Tuning an antibody Fv against a Trifolium glycosyltransferase-like protein

The target was xyloglucan glycosyltransferase 4-like protein from Trifolium, possibly a single domain of it: MIDDDAYDVEDPSSFPMVLVQIPMCNEREVYSQSIGAACQLDWPKDRILVQVLDDSDDANLQMLIKDEVSSWKEKGVNIVYRHRLIRTGYKAGNLKSAMSCDYVKDYEFVAIFDADFQPNPDYLKLTIPHFKD

The starting Fv, numbered sequentially along each chain, was: VH: DVQLQESGPSLVKPSQTLSLTCSVTGDEDDDFYYSWIRKFPGNRLEYMGYVNDIGKTYYNPSLKSRISITRDTSKNQYYLDLNSVTTEDTATYYCANMIKPYWGQGTLVTVSA VL: DIVLTQSPATLSVTPGNSVSLSCRASQSVELFLHWYQQKSHESPRLLIKFFSKLASGIPSRFSGSGSGTDFTLSINSVETEDFGMYFCQQLNRNDRTFGGGTKLEIK

Here is the predicted structure of the unmutated complex.
Amino acid sequence: MIDDDAYDVEDPSSFPMVLVQIPMCNEREVYSQSIGAACQLDWPKDRILVQVLDDSDDANLQMLIKDEVSSWKEKGVNIVYRHRLIRTGYKAGNLKSAMSCDYVKDYEFVAIFDADFQPNPDYLKLTIPHFKD
Amino acid sequence: DVQLQESGPSLVKPSQTLSLTCSVTGDEDDDFYYSWIRKFPGNRLEYMGYVNDIGKTYYNPSLKSRISITRDTSKNQYYLDLNSVTTEDTATYYCANMIKPYWGQGTLVTVSA
Amino acid sequence: DIVLTQSPATLSVTPGNSVSLSCRASQSVELFLHWYQQKSHESPRLLIKFFSKLASGIPSRFSGSGSGTDFTLSINSVETEDFGMYFCQQLNRNDRTFGGGTKLEIK
């Protein structure tokens, strides 16, 4: 019986494309920590997109969240900010609008994080199905 | 990277409407608050107002009856209209993105008979 | 309107020395205060956002501090390219008022 499964952790292309969505509505207190945790997930940077979906109606909060996204983008994280035009169904409405974007179709897995969720760096490796040669 | 360029007349007569255009090129995915700011002779800055990607506006109360800020999404342009100008409206006018450190180069508008 | 009072109005300094510029707000602006530099015939340049966060591409000799109503811009070891006007702006209220400015000039 041969039982030596080997993960090719040095081959980023073996990792599935993951979209992380973080819907937020007036999230003043923890947006920085949640975005930061998602941006520090242990996953190849070119195999993950973090999508911050902001439904906030406070202009200053929108600026704060956009500034946080921009800071991570400058650090090389694949991250985008989107603000919804019409507020229907709160989190569900923003997610529906984001899923109509062409680039979303390139992702094999979608993880939806609550606005206050702060995963450990290994979260995706523990939750996405095991890779095998 | 976002780039902003102001355009419009450099001379406007009292009682007329001052109309300026801000042309935006660059980042297509970000929502921005596009603002108009003016600098008077003597280096005083005044925030005039903003419009955002969904068309919401804010106007400085001192200008509220005279100011309009609009957007044409198909052209990615922002417009300032300031009605009933006087010589006190002589200033350099800037459009700006408030989050990234990017301002247009500014356009001097002189209000004179 | 929230009034921002900058002091001093003019500050003369020899390059290499350090300076501090004051901005006082008539009521709390929480963390929503930005600092700008404007040189002659140029557009304003954002230096500090949210009272203490260094803007992208700004040298580390610039720093911001303060709280609520009292804010300070510090320049450690002033360089010749630092001379010009400095403005604070509050963004806690939609009126988004600017201070009157401090002129930093060579001594």

Every structure and outcome here was computed, and none was measured.

The first candidate, heavy D53->G / light F32->Y / light R96->N, ranked lower than the start. Light F32 had rested against target helix residues N60 and L64, while the other two only grazed the target. An added hydroxyl may have suited that partly greasy spot poorly, but the variant could not be placed reliably.

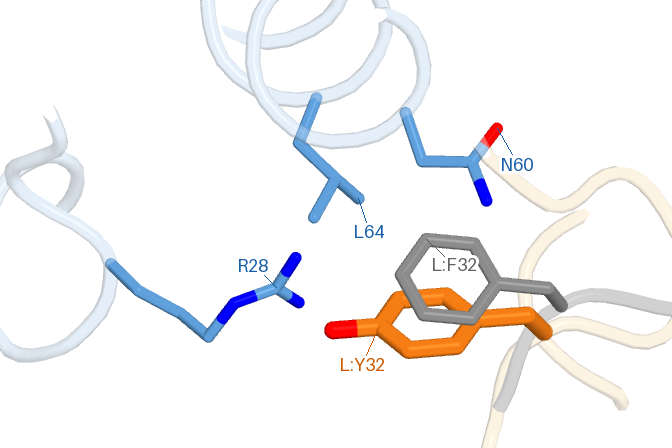
Light F32->Y, overlaid on the earlier pose near target R28, N60 and L64, with the old side chain gray, the new one orange and target residues blue. The close-ups each come from a single predicted structure, whose polar contacts are dashed; the text goes by what most predictions agree on, which may be fewer bonds.

Heavy D30->I / light L31->Y / light K53->Y was predicted to bind much more weakly. Light K53 had made a salt bridge to target D67 and a hydrogen bond to S71, whereas the other two were peripheral. Tyrosine cannot supply that charge, a plausible cost, though the new pose was uncertain.

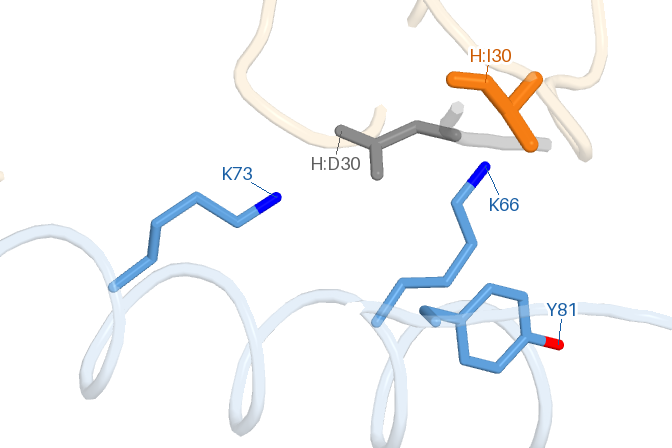
Heavy D30->I, overlaid on the earlier pose near target K66, K73 and Y81.

With heavy I54->L / heavy I99->Q / light F50->M, the modelled interaction got far weaker. Heavy I54 had leaned on target L85, heavy I99 on M63, and light F50 on L64 and D67. No dependable pose emerged, perhaps because these largely nonpolar contacts were all disturbed together.

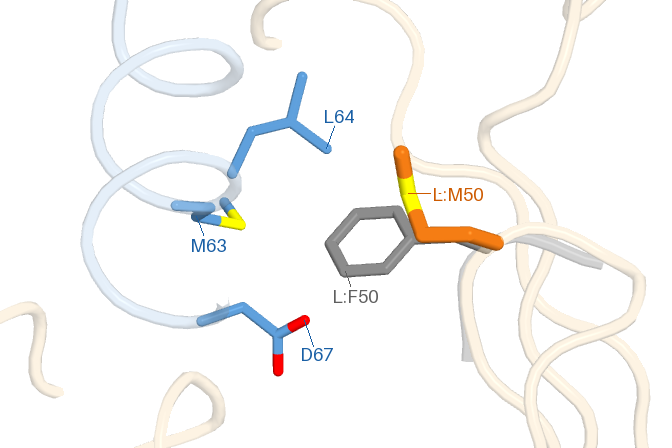
Light F50->M, overlaid on the earlier pose near target M63, L64 and D67.

Heavy F32->S / light F32->T / light K49->R also ranked far lower. Heavy F32 had no lasting contact, but threonine offered much less surface than the light F32 ring for covering target N60 and L64. Arginine kept the charge that paired light K49 with target D67, though with a different shape. The binding mode was unresolved.

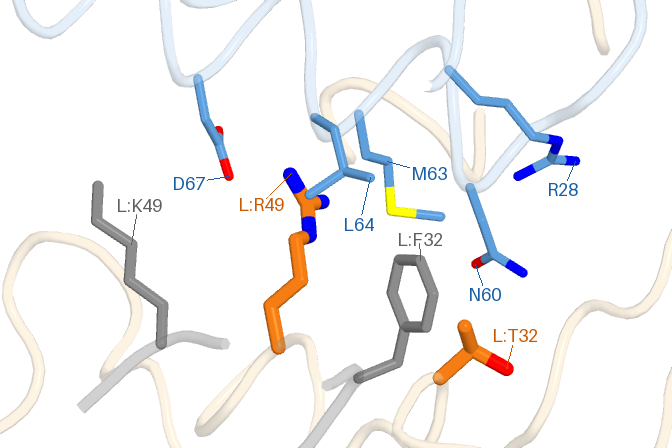
Light F32->T / light K49->R beside target R28, N60, M63, L64 and D67.

Heavy D31->E / light K53->I / light R96->K was inferior by the score. None of the new residues held a steady contact. Heavy D31 and light R96 had only brushed the target, so losing the bonds from light K53 to target D67 and S71 seemed the likeliest cause.

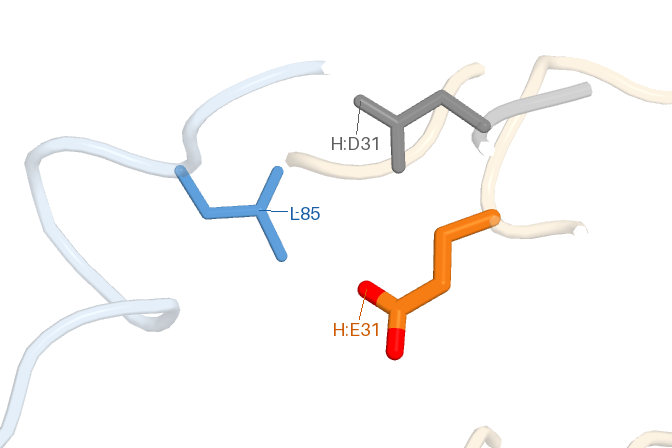
Heavy D31->E near target L85, with the old binder overlaid on the new pose.

Heavy D53->K / light K49->R / light F50->Y was predicted to be very harmful. It reversed a charge near target L85 and altered both light residues at 49 and 50, which had met target D67. With no trustworthy pose, the damage could not be apportioned.

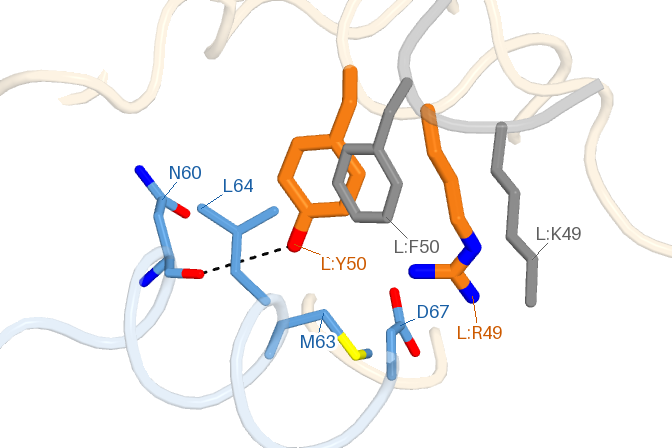
Light F50->Y / light K49->R beside target N60, M63, L64 and D67.

For heavy D31->E / light F50->Y / light R96->Y, the prediction was much weaker binding. Of the original residues, only light F50 had made substantial contact, against target L64 and D67. That cast suspicion on the added hydroxyl, although the complex was too uncertain to confirm it.

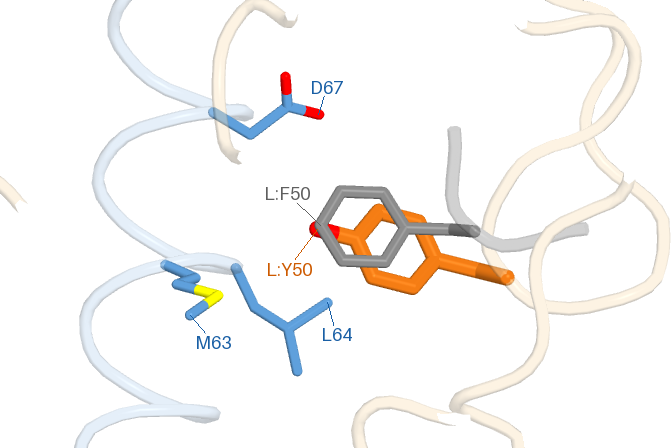
Light F50->Y beside target M63, L64 and D67.

Heavy D31->W / light E30->D / light N92->Y was predicted to bind more tightly and became the current lead. Where aspartate had merely grazed target K66, heavy W31 lay against K66, V69, S70 and Y81 and made a backbone hydrogen bond to K66. Its broad ring probably suited this patch where helix meets strand. Light D30 formed a salt bridge with target R28 that the longer glutamate had not held. Light Y92 kept the backbone hydrogen bond to target N60, while heavy Y33 lost its packing against A59. All three changes were carried forward, and their separate contributions remained unknown.

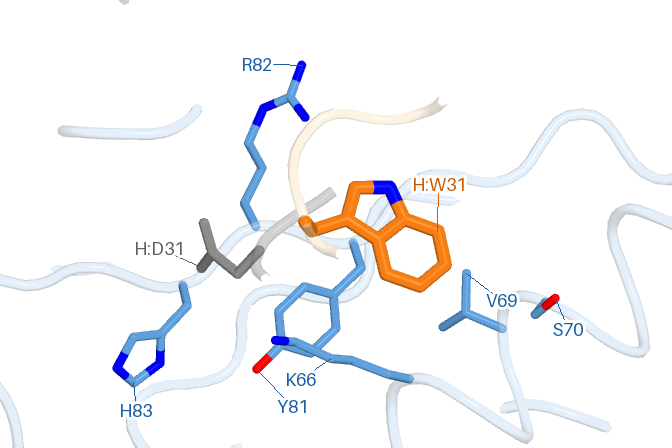
Heavy D31->W beside target K66, V69, S70, Y81, R82 and H83.

Heavy Y33->T / heavy D53->R / light F32->L ranked far below that lead. In the lead, heavy D53 formed a salt bridge with target K66, light F32 covered N60, M63 and L64, and heavy Y33 just brushed M63. Arginine would be expected to repel the lysine, and leucine lacked the flat aromatic face, but no convincing pose was available to check either idea.

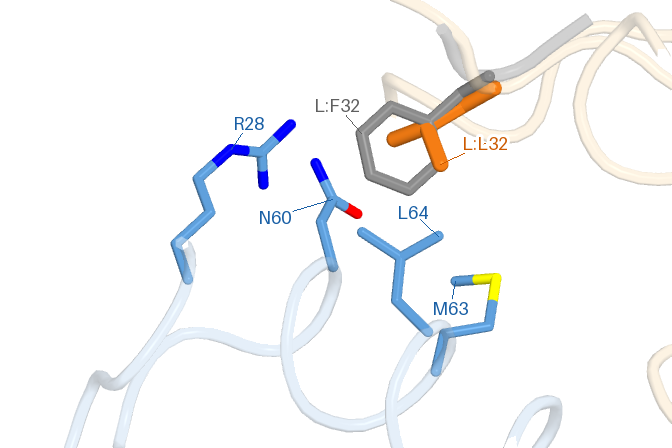
Light F32->L beside target R28, N60, M63 and L64.

The modelled interaction was also much weaker with heavy D53->T / light F50->Q / light S56->R. This removed the acid paired with target K66 and put a polar amide where light F50 had covered M63, L64 and D67. Either could have mattered, as the variant found no clear placement. Light S56 had only skimmed target E74.

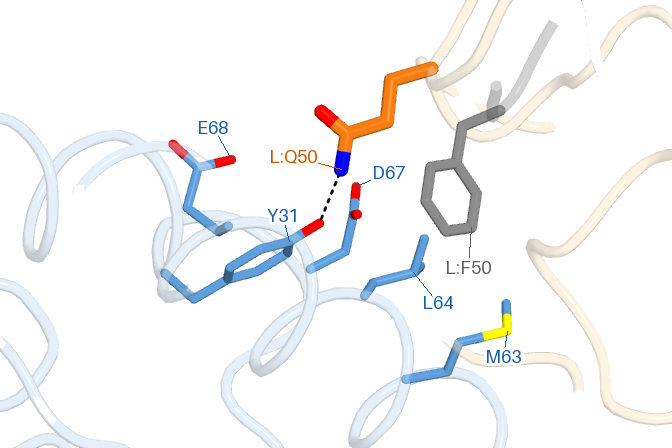
Light F50->Q beside target Y31, M63, L64, D67 and E68.

Light F32->Y / light F50->L / light S56->R was far inferior by the score. Both phenylalanines covering target M63 and L64 were replaced, and the pose became doubtful. Any attraction between the new arginine and target E74 apparently failed to compensate.

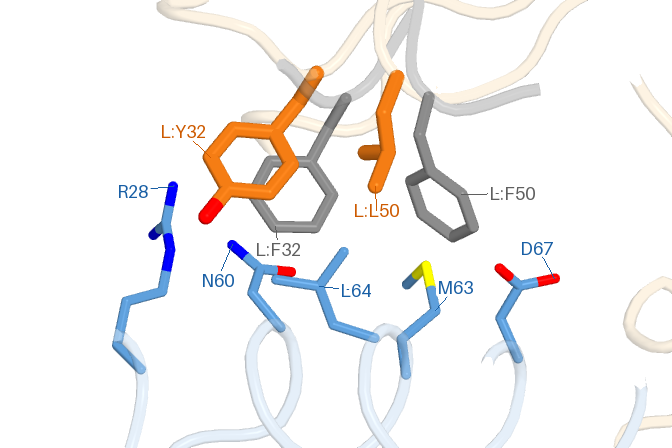
Light F32->Y / light F50->L, overlaid on the earlier pose near target R28, N60, M63, L64 and D67.

Light F32->L / light K49->F / light L91->I was predicted to be very harmful too. Phenylalanine could not replace the salt bridge from framework residue K49 to target D67, and the other changes reshaped side chains touching M63. These explanations stayed tentative without a reliable complex.

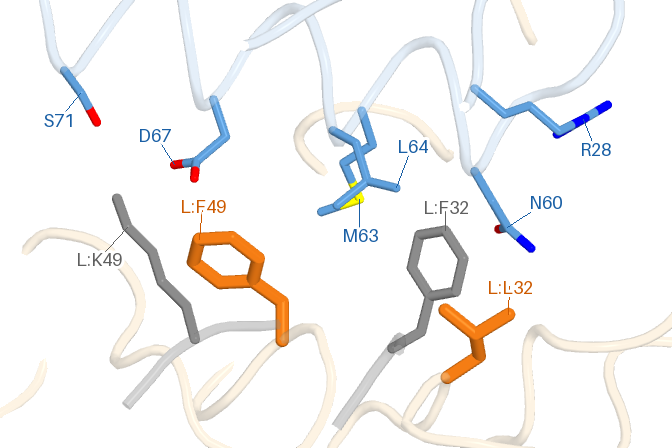
Light F32->L / light K49->F beside target R28, N60, M63, L64, D67 and S71.

Heavy I99->L / heavy K100->R / heavy P101->G ranked higher and became the current lead. In this CDR-H3 stretch, I99 had lain against target M63 and D67, whereas L99 met K66 and D67. Heavy K100 had barely reached target S70, but R100 formed a salt bridge with E74, plausibly helped by arginine's reach. Neither proline nor glycine at heavy 101 made steady contact, though glycine may have loosened the loop. Heavy I54 lost its packing on target L85. The gain belonged to the set as a whole, and all three were kept.

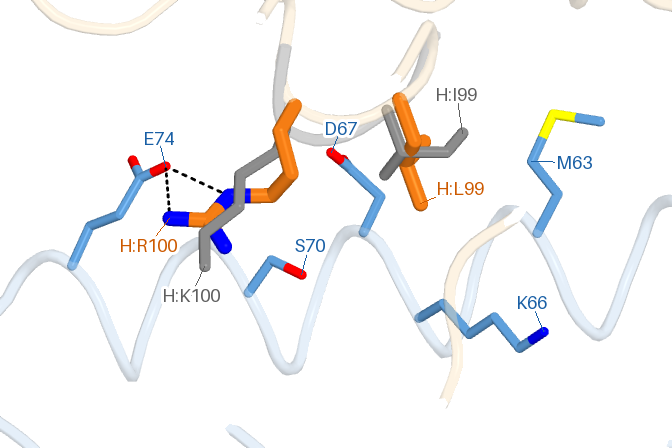
Heavy I99->L / heavy K100->R beside target M63, K66, D67, S70 and E74.

Heavy N52->D / heavy M98->D / light R93->S ranked about level, so the lead stayed. None of these positions held the target before or after. Elsewhere, heavy F32 gained contact with target S70 and heavy L99 with M63, without a clear predicted benefit.

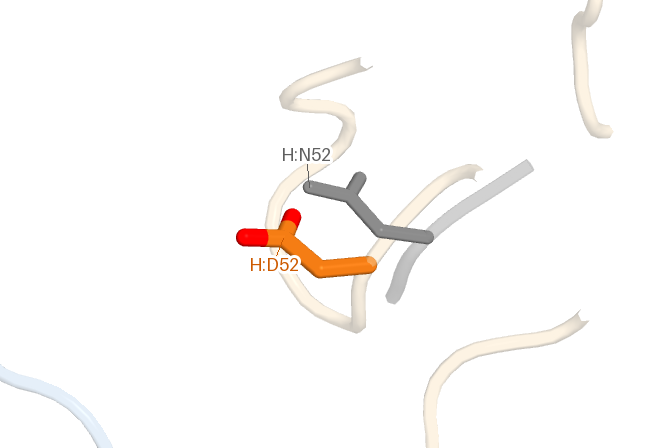
Heavy N52->D, with no target residue close enough to draw.

The best design therefore carried heavy D31->W / I99->L / K100->R / P101->G and light E30->D / N92->Y. It ranked far higher than the start, with a moderately confident predicted interface: VH: DVQLQESGPSLVKPSQTLSLTCSVTGDEDDWFYYSWIRKFPGNRLEYMGYVNDIGKTYYNPSLKSRISITRDTSKNQYYLDLNSVTTEDTATYYCANMLRGYWGQGTLVTVSA VL: DIVLTQSPATLSVTPGNSVSLSCRASQSVDLFLHWYQQKSHESPRLLIKFFSKLASGIPSRFSGSGSGTDFTLSINSVETEDFGMYFCQQLYRNDRTFGGGTKLEIK

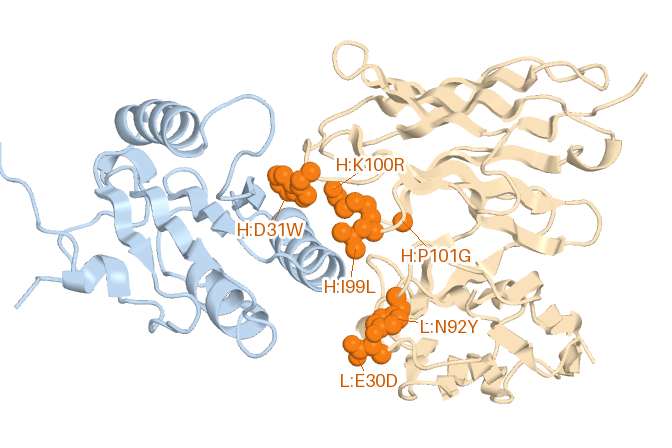
The whole final complex, with the target pale blue, the binder pale orange and side chains differing from the start as orange spheres.

The predictions favored nonpolar cover along the target helix: phenylalanines at light 32 and 50 over M63 and L64, light L91 against M63, heavy L99 against K66 and D67, and a large aromatic at heavy 31 against K66, V69 and Y81. Around that they favored complementary charges. Light K49 and K53 met target D67, and heavy R100 met E74. Heavy D29, D30 and D53 met target K73, R82 and K66 respectively, and light D30 met R28. Light 92 bonded to target N60 through the backbone, with either asparagine or tyrosine in place.

The predictions disfavored replacing light F32, F50, K49 or K53, even conservatively where that was tried, and removing the acid at heavy 53. Every candidate that did so ranked lower, although each carried other changes, so no single position was shown to be indispensable.